# Mutations in a minibinder against the major tail protein

Major tail protein target (possibly a single domain): MKLSELMAGVTPSPDYEGIVTAGDMVLAVDFSGEATGPSDYIVADEGVTEQSGALEATTAESTYLRSGTRTTKTGTTRTFTVTGDRFAGDEFQDALLAHSIKYGTGQAVIRPYVYFNMLTGKGEQGSISIAVEDDHSGTAGENAGWSATLTSSGTPKEYTYSAS

Starting binder: DEEEEEEEEYQYLRMALRMRRKAYRAYRQARRLGFSDLSFSDDLREIVASSSDYEEQYLRMKALYLRFQQLIQQAQQQ

All structures and binding outcomes here are computed predictions, not laboratory measurements.

## L13F + R21N + V48I

In the binder's first helix, L13 touches target V10 and L119, while R21 contacts M1, L6 and A44 and forms a salt bridge with D45. Second-helix V48 meets target A8. With these mutations, predicted affinity falls steeply. The mutant has no reliable modelled position on the target, so the cause is unresolved.

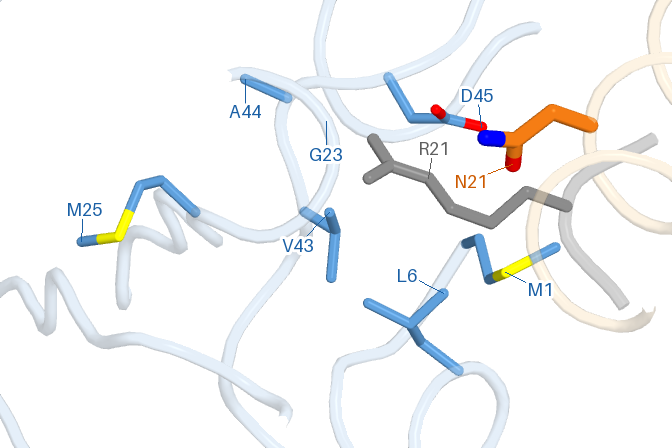
R21N near target M1, L6 and D45, with the old side chain gray, the new one orange and target residues blue. These views use one predicted model apiece and draw its polar contacts as dashes; the discussion ignores those that don't recur across predictions.

## Y10H + R20K + V48W

First-helix Y10 rests on target S13 and Y16, R20 hydrogen-bonds to the backbone of target E5, L6 and A8, and V48 touches A8. Given these mutations, the binder will likely bind much worse. K20 keeps the backbone bonds, but H10 loses S13 and W48 shifts to G9. Tryptophan may be too bulky here, though its effect is not isolated.

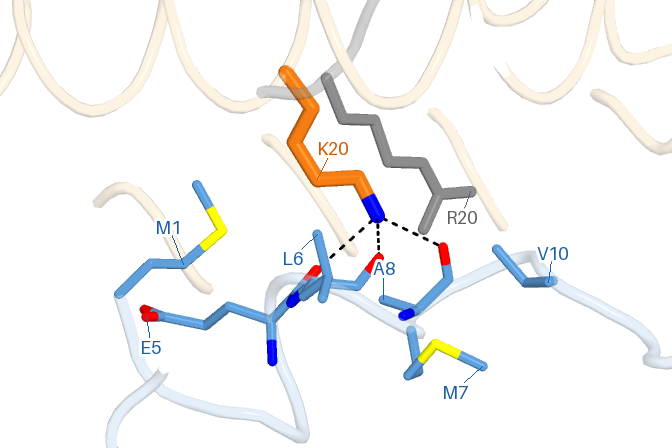
R20K beside target E5, L6 and A8.

## Y10K + Y24H + L44F

Y10 contacts target S13 and Y16, first-helix Y24 lies against target M1, and second-helix L44 against target E5. Predicted binding worsens sharply. K10 trades S13 for L119, while H24 and F44 keep their partners. Binder R20, R21 and R28 each lose a polar contact, suggesting a disturbed fit along the helix.

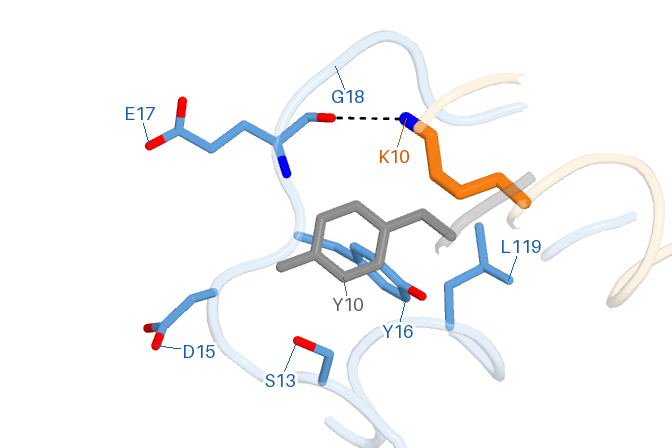
Y10K near target S13, Y16 and L119.

## R14F + R18H + V48Y

First-helix R14 and R18 both form salt bridges with target D24. R14 also hydrogen-bonds to target Y16 and I19 and touches L119, R18 bonds to T21, and V48 meets A8. The set is a major downgrade to predicted binding. No dependable binding arrangement emerges, plausibly because D24 loses both charged partners.

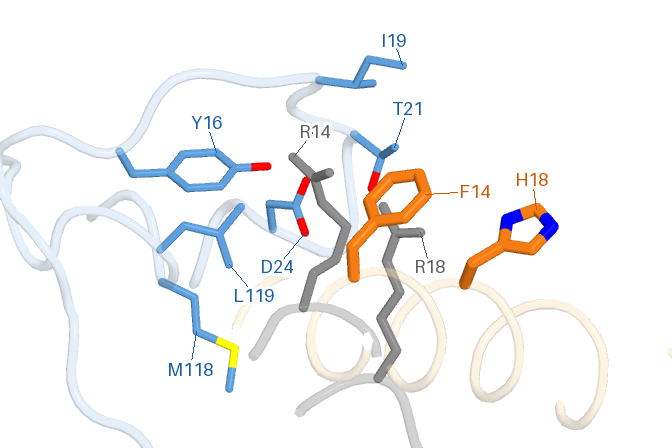
R14F and R18H around target I19, T21 and D24.

## Y10F + R14P + L17F

Y10 and R14 share target Y16, R14 pairs with D24, and first-helix L17 sits against target V10 and M118. The computed affinity drops a long way. F10 keeps only S13, P14 keeps only L119, and F17 touches L6, M7 and M118. Proline removes the arginine's polar bonds and may also distort the helix.

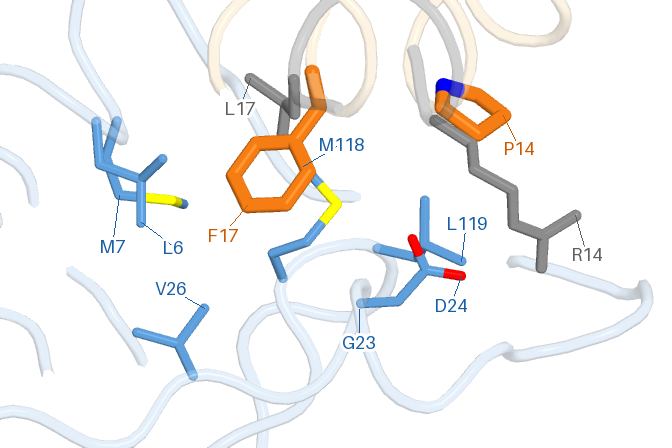
L17F and R14P near target L6, D24, M118 and L119.

## R28M

First-helix R28 forms a salt bridge with target E46 and a hydrogen bond to the G89 backbone. With methionine, the binder will likely bind no differently. M28 lies against target F87 and D90, and binder R32 also loses its E46 bridge. New packing may offset the lost charge pairs. The starting binder remains the best design so far.

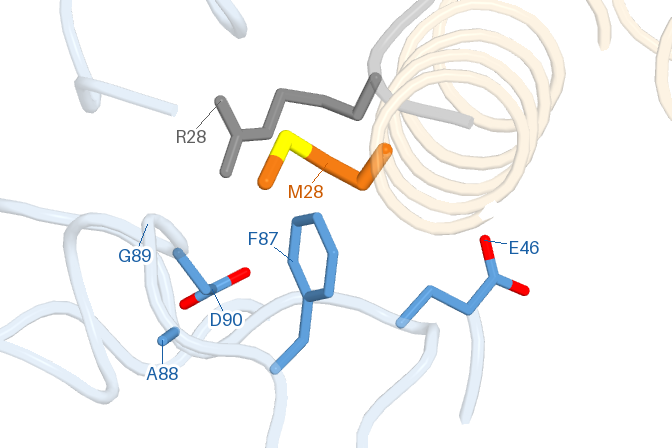
R28M among target E46, F87, G89 and D90.

## R21K

R21 touches target M1 and L6, bonds to the A44 backbone and pairs with D45. Predicted binding improves with lysine, and the mutation is carried forward. K21 rests on L6 and D45 without either polar bond, and binder F40 now reaches M1. Those bonds appear dispensable, but the contacts do not clearly explain the gain.

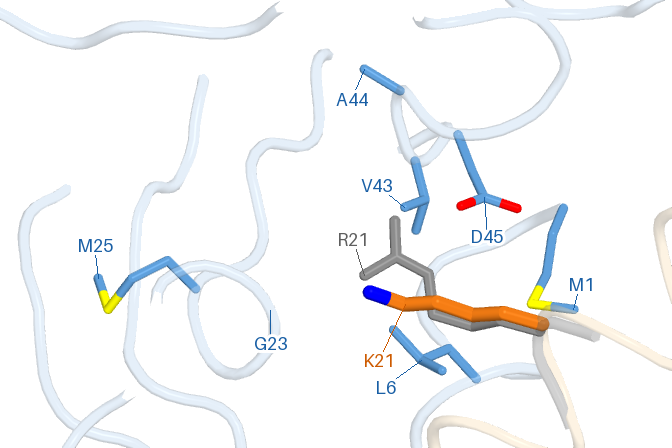
R21K near target M1, L6, A44 and D45.

## E2P + L13M + K21Y

E2, at the binder's N-terminus, has no lasting target contact. L13 touches target V10 and L119, and K21 touches L6 and D45. This combination is a predicted upgrade to binding and becomes the best design so far. P2 stays off the interface, M13 keeps L119, and Y21 spans M1, L6, V43 and D45. The ring may cover this largely nonpolar patch better, although it is not tested alone.

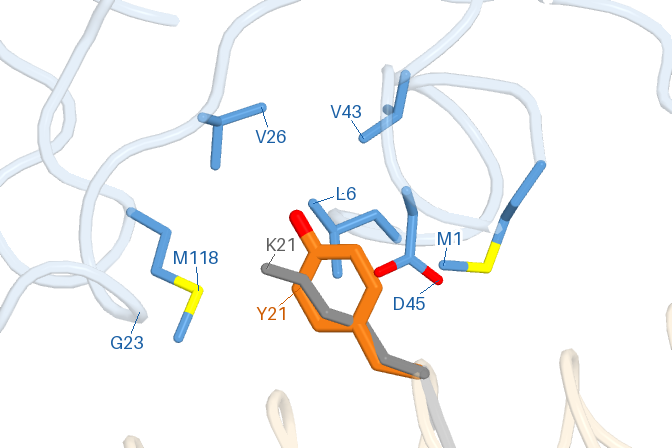
K21Y against target M1, L6, V43 and D45.

## E9R + L17I + R20T

First-helix E9 makes no persistent contact, L17 now touches only target M118, and R20 bonds to the backbone of target E5, L6 and A8. Predicted affinity stays about where it was, and the mutant is not kept. R9 grazes S13, I17 reaches L6, V10 and M118, and T20 only rests on L6. Added packing may balance the lost hydrogen bonds.

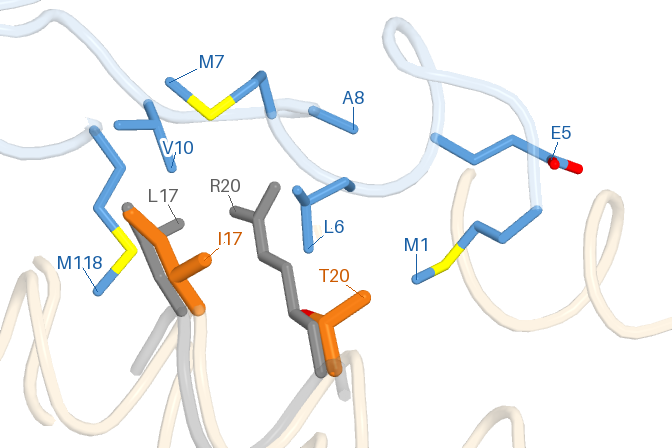
R20T and L17I near target L6, A8, V10 and M118.

## Y24D

Y24 lies against target M1. With aspartate, the binder is expected to bind worse. Binder D24 still touches M1, but R28 loses its bonds to target E46 and G89. Since R28M is tolerated, a likelier reason is that a small, charged side chain covers methionine poorly.

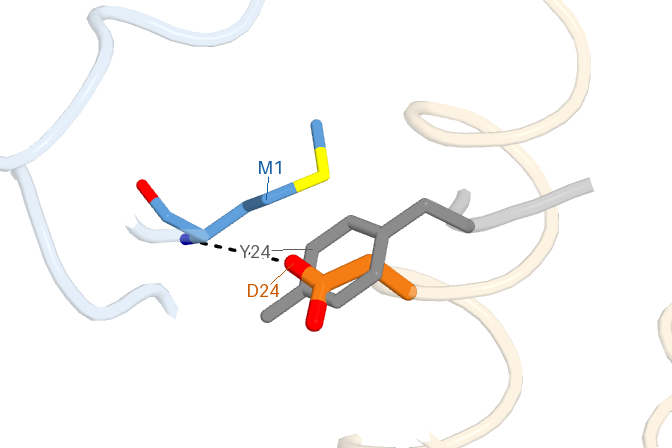
Y24D beside target M1.

## L17M + R20T + Y24W

L17 touches target M118, R20 holds the backbone of target E5, L6 and A8, and Y24 covers M1. Modelled binding worsens greatly. M17 adds L6 and V10, T20 only brushes M1 and E5, and W24 stays on M1, while binder Y21 loses V43. R20T also appears in a neutral mutant, so M17, W24 or the combination may be responsible.

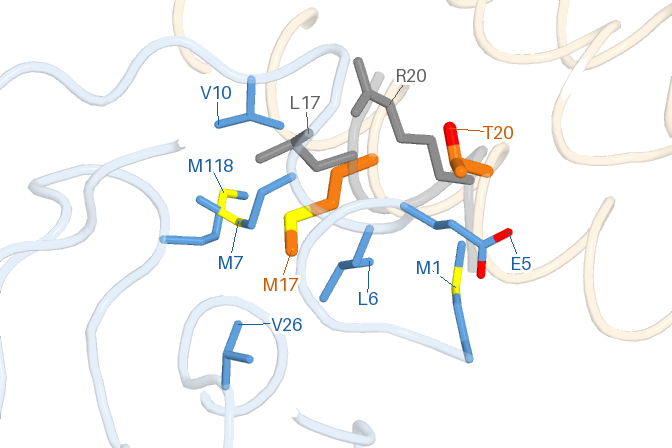
R20T and L17M near target E5, L6, V10 and M118.

## R14I + R18A + R28Y

R14 and R18 pair with target D24, and R28 binds target E46 and G89. The predictions make this a severe downgrade to binding. The mutant finds no trustworthy placement. Because position 28 can do without arginine, the loss of both D24 partners is the stronger suspect.

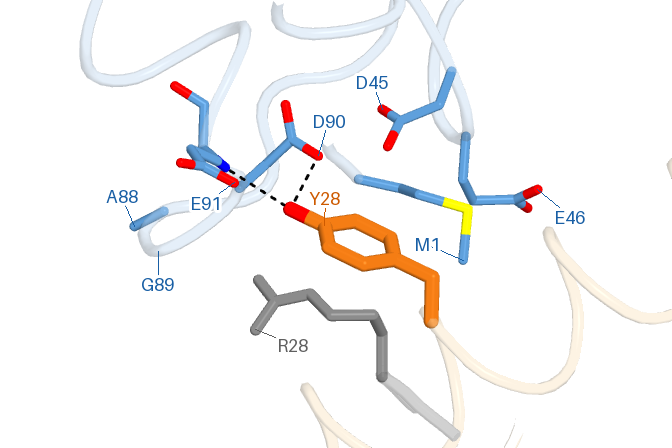
R28Y near target E46, G89 and D90.

## Y10I + L17I + Q57L

Y10 contacts target S13 and Y16, L17 contacts M118, and third-helix Q57 has no stable partner. Predicted affinity rises, and all three mutations are kept. I10 adds L119, I17 adds L6 and V10, and L57 skims G9 and V10. Binder M13 gains V10 and P12, though R14 loses its bond to Y16. Broader hydrophobic packing probably explains the gain, which cannot be assigned to one mutation.

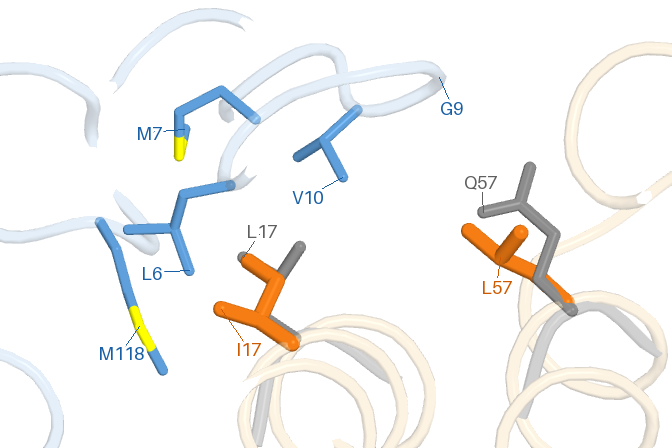
L17I and Q57L around target L6, G9, V10 and M118.

## I17Y + R18S + R25K

I17 contacts target L6, V10 and M118, R18 binds T21 and D24, and first-helix R25 pairs with target D45. This mutant will likely bind far more weakly. K25 preserves its salt bridge, but Y17 retains only M118 and S18 loses contact. Reduced packing and a missing D24 partner could both contribute.

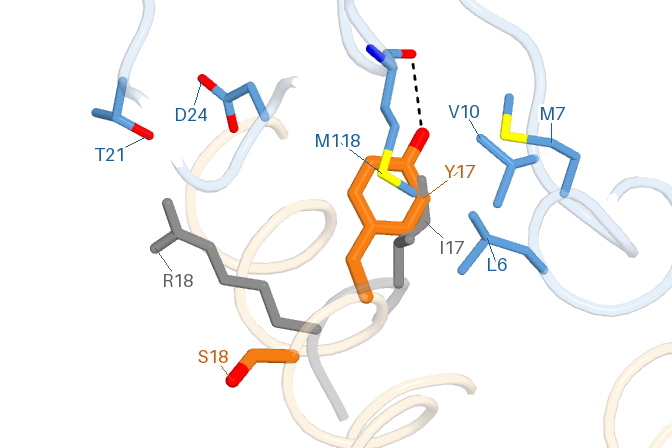
I17Y and R18S near target V10, T21, D24 and M118.

## Y21L + R25S + Y54S

Y21 covers target M1, L6, V43 and D45, and R25 pairs with D45. Third-helix Y54 touches target V10 and bonds to the T11 backbone. Computed binding worsens substantially. L21 loses V43, S25 exchanges its salt bridge for a hydrogen bond to E46, and S54 no longer reaches the target. The shorter side chains probably give up too much contact together.

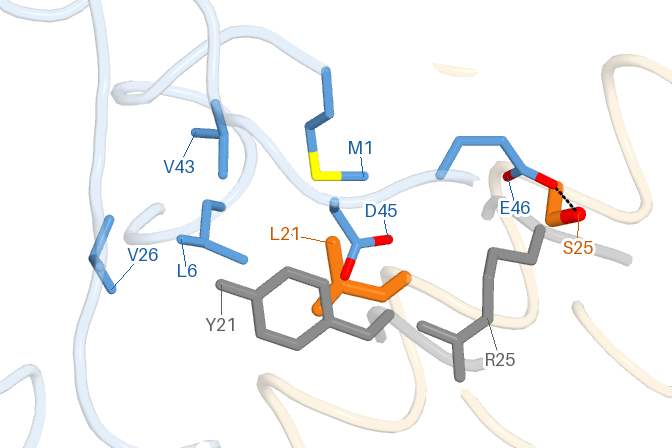
Y21L and R25S near target L6, V43, D45 and E46.

## The resulting design

The best design overall carries E2P + Y10I + L13M + L17I + R21Y + Q57L. It is predicted to bind far better than the starting binder, with a confidently modelled interface.

Sequence: DPEEEEEEEIQYMRMAIRMRYKAYRAYRQARRLGFSDLSFSDDLREIVASSSDYEELYLRMKALYLRFQQLIQQAQQQ

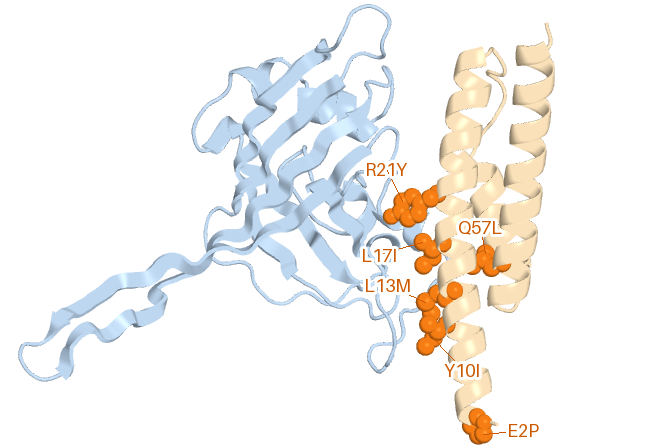
The whole complex, with the target pale blue, the binder pale orange and side chains that differ from the start as orange spheres.

## What the predictions favor

The binder's first helix carries most of the interface. The predictions favor aliphatic side chains at binder positions 10, 13 and 17 (I, M and I) against target L6, V10, M118 and L119. They also favor tyrosines at 21 and 24 over the patch around target M1, with Y21 reaching V43.

Binder R14 and R18 appear worth keeping as partners for target D24: every mutant replacing either has much weaker predicted binding, though each carries other mutations. R25 supplies a positive charge for target D45, and Y54 contacts target V10 and T11. Position 28 accepts methionine, and R20 can be replaced in at least one combination.

The predictions argue against aspartate at binder position 24. On less direct evidence, from combined mutations, they also discourage aromatic rings at 17, anything larger than valine at 48, and proline within the binding stretch of the first helix.